# Interface edits in a minibinder against an Actinomycetes peptidase

The target was a peptidase from Actinomycetes, possibly a single domain of it.

Target sequence: MPPTLPGSLTRSQFFDMLVIANARSIRKGFPSVADWEFAVEDVPPSDPAPWERQAPVLARTFTGRAGSGLKPRVVLYRIPLSVRASNRRDLAKIIRLALVDQIASALGIAPTDVDPGYDPNGF

Starting binder sequence: STLEAFPRLLLRLARNGDEEQFRKVFKQFKKWYKANRGDLDEDEQDRLEVFLDAAGDDDFFDFDDDDDDD

All structures and binding outcomes described here were computed, and none was measured.

## The interface margins

Modeling suggested that, upon G17Q/E44D, the binder gained affinity for the target. In a binder loop, G17 had made no stable contact, whereas Q17 grazed target A34 and W36. Position 44, in helix 3, had no lasting partner before or after, and binder E19 gained packing against target R24. The reach of glutamine may have helped, but neither edit was tested alone. This mutant became the parent, the best design so far and the basis for further edits.

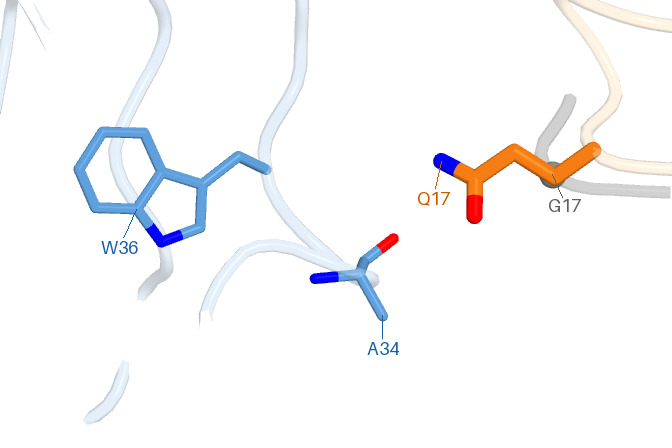
G17Q near target A34 and W36, with the old side chain gray, the new one orange and target residues blue. In every panel, a dashed line is a polar contact in that particular model; a bond that most other predictions lack is treated as absent in the text.

In this model, E4Q/D57E appeared to leave the binder better at binding the target. In helix 1, E4 had only brushed target Q13, while Q4 lay against target G7 and hydrogen-bonded to the S8 backbone. Loop position 57 made no persistent contact in either form. The new hydrogen bond was a plausible contributor, although its effect was not isolated. Both edits were kept.

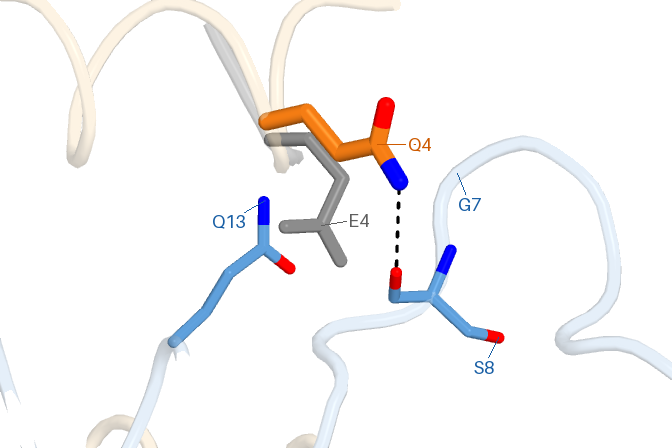
E4Q with target G7, S8 and Q13.

## Helix 3 and the surface around target F14 and R88

With D46Y/V50Y, the predicted association with the target seemed to deteriorate. Binder Y46 rested against target R88 and R89 but gave up the aspartate's salt bridge to R88. V50 had fitted against target F14, R88 and R89, whereas the larger Y50 met L18 and A92 instead. This basic patch may prefer an acid beside a compact hydrophobic residue. The parent was retained.

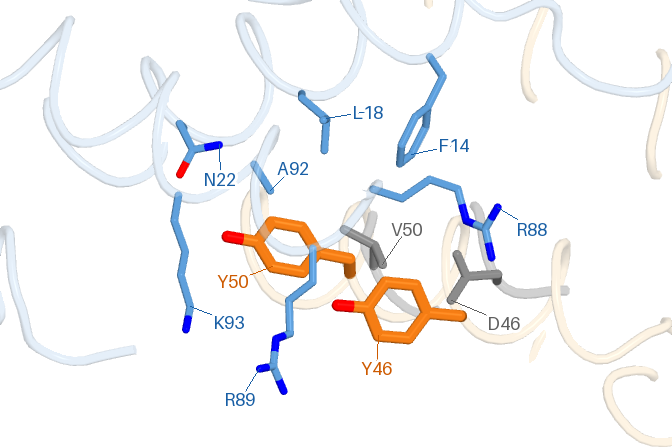
D46Y/V50Y with target F14, L18, R88, R89 and A92.

The modeled complex suggested that R47D greatly loosened binding relative to the parent. Binder R47 had contacted target L9, F14 and R88 and hydrogen-bonded to the L9 backbone, despite the nearby positive charges of target R11 and R88. D47 formed a salt bridge with R88, but binder D46 lost its own, and binder positions 3, 47 and 48 all parted from L9. The added acid may have competed for an arginine that was already paired. The edit was discarded.

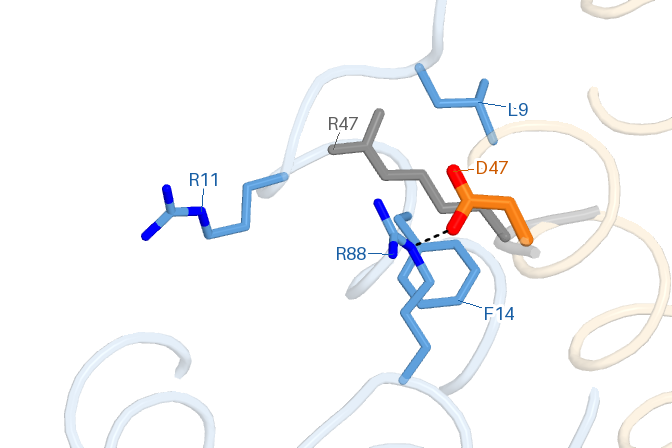
R47D with target L9, R11, F14 and R88.

E19W/R47Y appeared to be roughly neutral for computed binding. Binder Y47 preserved the hydrogen bond to target L9 and the packing against F14 and R88. In helix 2, W19 exchanged salt bridges to target R24 and K28 for packing against I20 and R24. The binder shifted on the target, and gains and losses may have balanced. Neither edit was adopted.

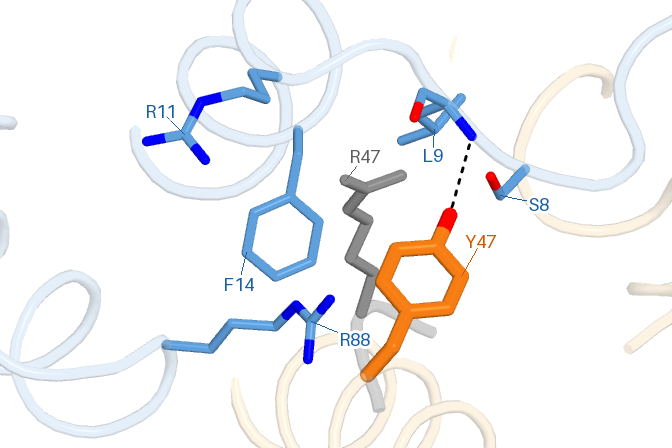
R47Y with target S8, L9, R11, F14 and R88.

Modeling suggested that, upon R47S, the binder retained about the same affinity. S47 lost contact with target L9 but still touched F14 and hydrogen-bonded to R88. A long, positive side chain therefore seemed dispensable here, perhaps because the new hydrogen bond and reduced repulsion offset the lost contacts. The parent stayed unchanged.

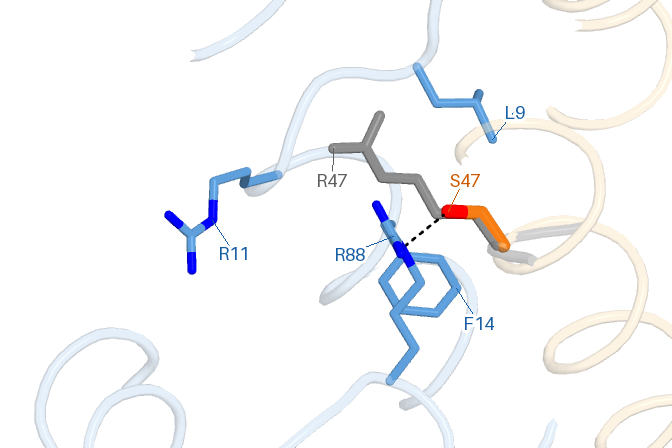
R47S with target L9, R11, F14 and R88.

In this model, E19W/R47V appeared to leave the binder far worse at binding. V47 lay against target F14 and R88, but its side chain could not hydrogen-bond, and W19 only skimmed target R24 and R27 in place of the former salt bridges. The binder shifted, and its L3 left target S8 and L9. Comparison with E19W/R47Y suggested that valine suited position 47 much less than tyrosine, at least alongside W19. The mutant was set aside.

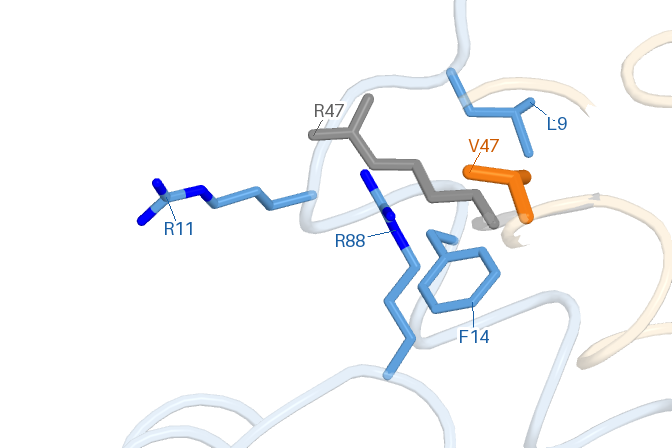
R47V with target L9, R11, F14 and R88.

## Helices 1 and 3, facing target D16 and R88

With L11I, the modeled association seemed to improve. In helix 1, L11 had contacted target M17 and I20, and I11 extended this to Q13 and D16. Binder A14 also met target I20, and binder R15 formed a salt bridge with target D16. The β-branched side chain may have seated the two helices together more closely. This mutant became the parent.

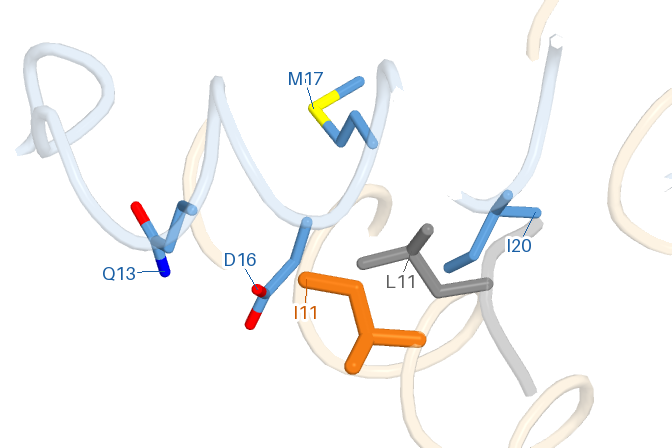
L11I with target Q13, D16, M17 and I20.

The modeled complex suggested that D43W loosened binding. In helix 3, D43 had both packed against target R88 and formed a salt bridge with it, whereas W43 contacted target P2 instead. The aromatic contact apparently did not compensate for the charge pair, and D43 was retained.

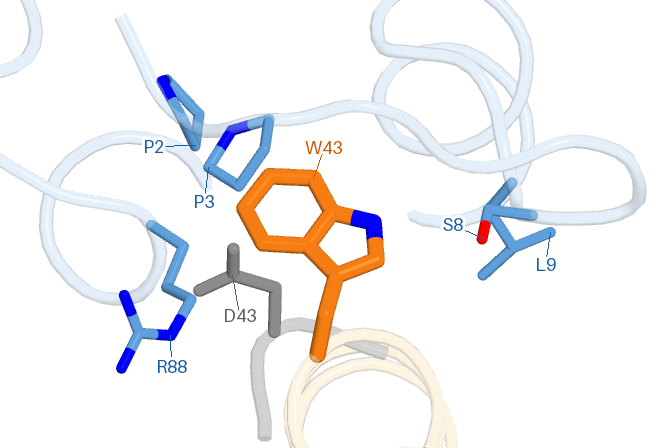
D43W with target P2, P3, S8, L9 and R88.

In the predictions, I11K/D41T appeared to be about neutral. Binder K11 kept contact with target I20, lost Q13 and M17, and took over the salt bridge to target D16 from binder R15. Loop position 41 had no stable partner either way. One bridge thus replaced another, which may explain the lack of net gain. The edits were not kept.

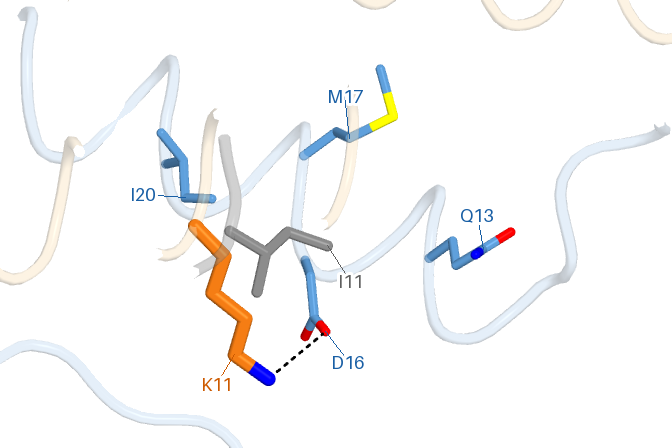
I11K with target Q13, D16, M17 and I20.

Modeling suggested that, upon T2F, the binder lost affinity. Neither residue at this helix 1 position engaged the target, so direct contacts did not explain the result. Elsewhere, the bridge from binder R15 to target D16 disappeared, although contacts with target R24 and R27 were gained. The parent was retained.

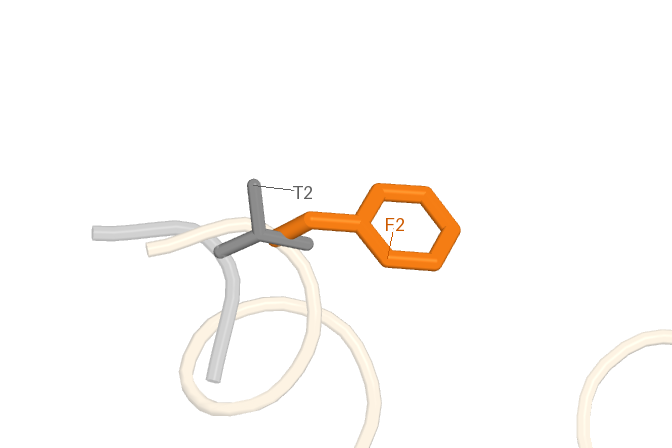
T2F, with no target residue close enough to be drawn.

In this model, R15H appeared to leave the binder worse at binding. Histidine, shorter than arginine and mostly uncharged, did not maintain the salt bridge to target D16, and binder I11 also lost contact with D16. This supported a role for a positive charge reaching that acid from helix 1. R15 was kept.

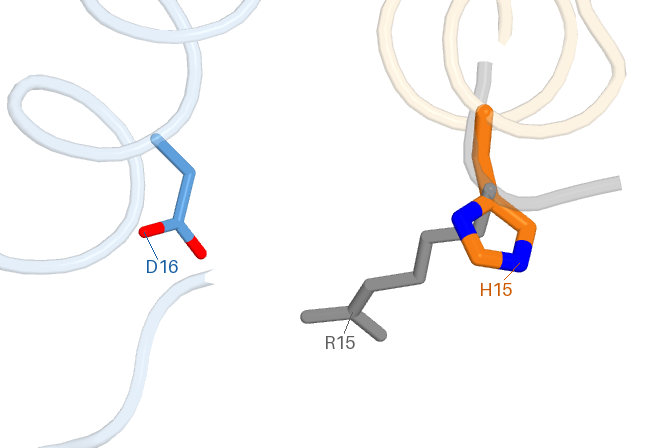
R15H with target D16.

With R47V alone, the predicted association seemed to deteriorate. Binder V47 contacted target L5, F14 and R88 but lost both the packing and the hydrogen bond at L9. Binder Q4 also lost a hydrogen bond to target Q13. The tolerated arginine, tyrosine and serine side chains can all donate hydrogen bonds, unlike valine or aspartate, which may matter at this partly polar site. The edit was dropped.

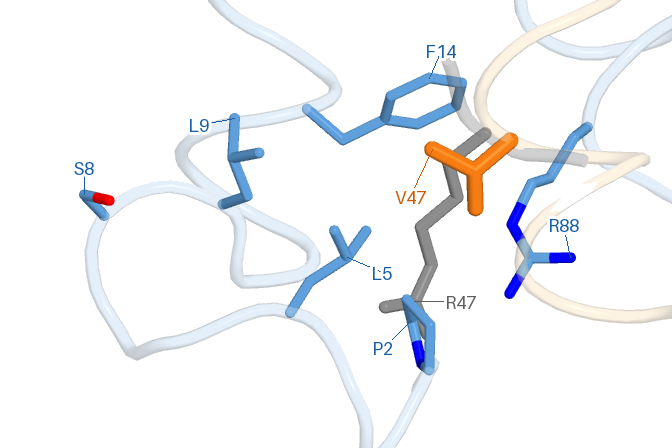
R47V with target L5, L9, F14 and R88.

Modeling suggested that R15N/V50D greatly loosened binding relative to the parent. The binder could not be placed reliably, so no new contacts could be assigned. The edits removed the charge that had paired with target D16 and put a carboxylate where valine had met target F14, R88 and R89. Either could have been costly, and neither was carried forward.

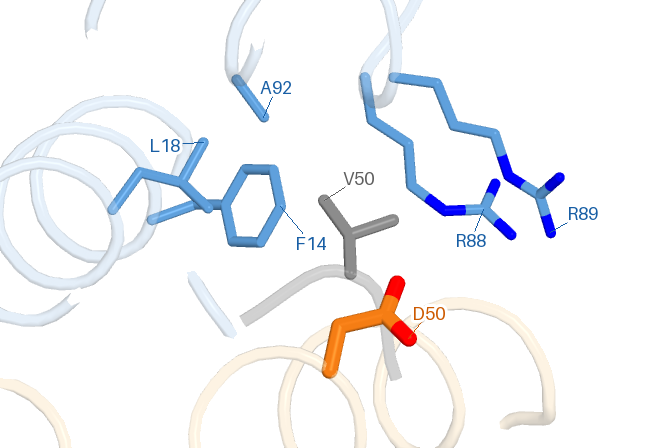
V50D with target F14, L18, R88, R89 and A92.

A14G appeared to boost computed binding. In helix 1, A14 had rested against target I20, which G14 only grazed, while binder Q17 gained contact with target R27. Removing the methyl group may have let the adjacent loop settle, but the contacts offered no clear explanation. This mutant became the parent.

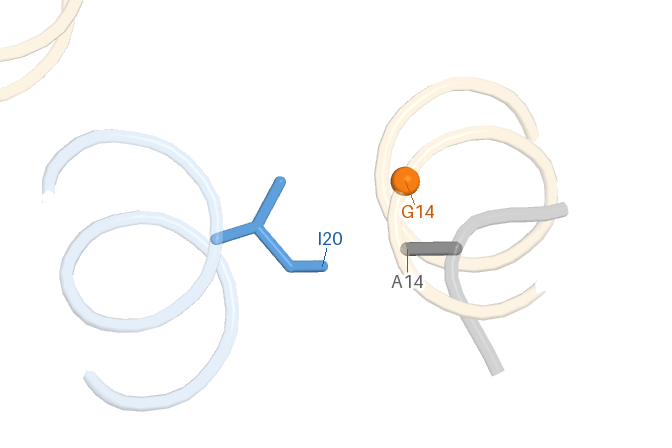
A14G with target I20.

Modeling suggested that, upon P7V/E49D, the binder gained affinity. In helix 1, V7 kept proline's contacts with target L9 and M17 and added Q13. In helix 3, D49 lost a marginal contact with target R89, and binder R47 lost its hydrogen bond to target L9. Broader packing and a restored backbone NH at position 7 may have helped, although the edits were not separated. Both were kept.

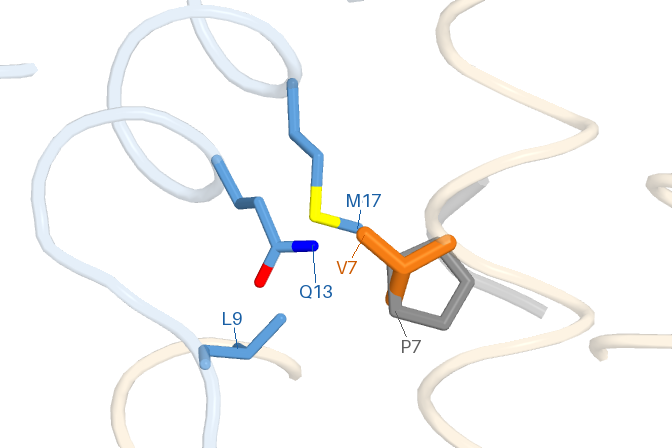
P7V with target L9, Q13 and M17.

## The whole interface

The best design carried E4Q/P7V/L11I/A14G/G17Q/E44D/E49D/D57E. It was predicted to bind far better than the starting binder, and its interface was modeled with confidence.

Final binder sequence: STLQAFVRLLIRLGRNQDEEQFRKVFKQFKKWYKANRGDLDEDDQDRLDVFLDAAGEDDFFDFDDDDDDD

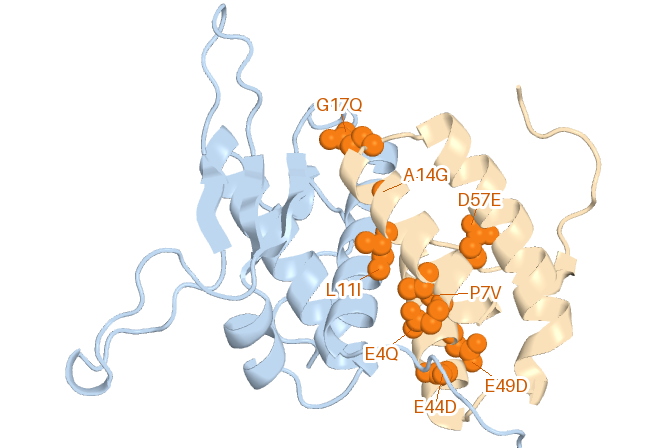
The final complex, with the target pale blue, the binder pale orange and side chains that differ from the start as orange spheres.

The predictions favored a hydrophobic center bordered by polar contacts. On helix 1, the branched aliphatic residues V7 and I11 covered target L9, Q13, M17 and I20, and glycine was preferred to alanine at position 14. The binder's unedited F22 and F51 added aromatic packing at target I20 and M17, respectively. At the margins, binder Q4, Q17 and D44 hydrogen-bonded to the target backbone at S8, W36 and L9, respectively. Binder R15 supplied a positive partner for target D16, and binder E19 a negative one for target R24.

On helix 3, the favored design held the compact V50 against target F14, with binder acids D43 and D46 paired to target R88 and binder D53 to target R89. Position 47 accommodated arginine, serine or, alongside W19, tyrosine. The predictions argued against aspartate or valine at 47, tryptophan at 43, phenylalanine at 2 and leaving target D16 unpaired. On the evidence of combined edits only, they also disfavored tyrosine at 46 and a bulky or acidic residue at 50.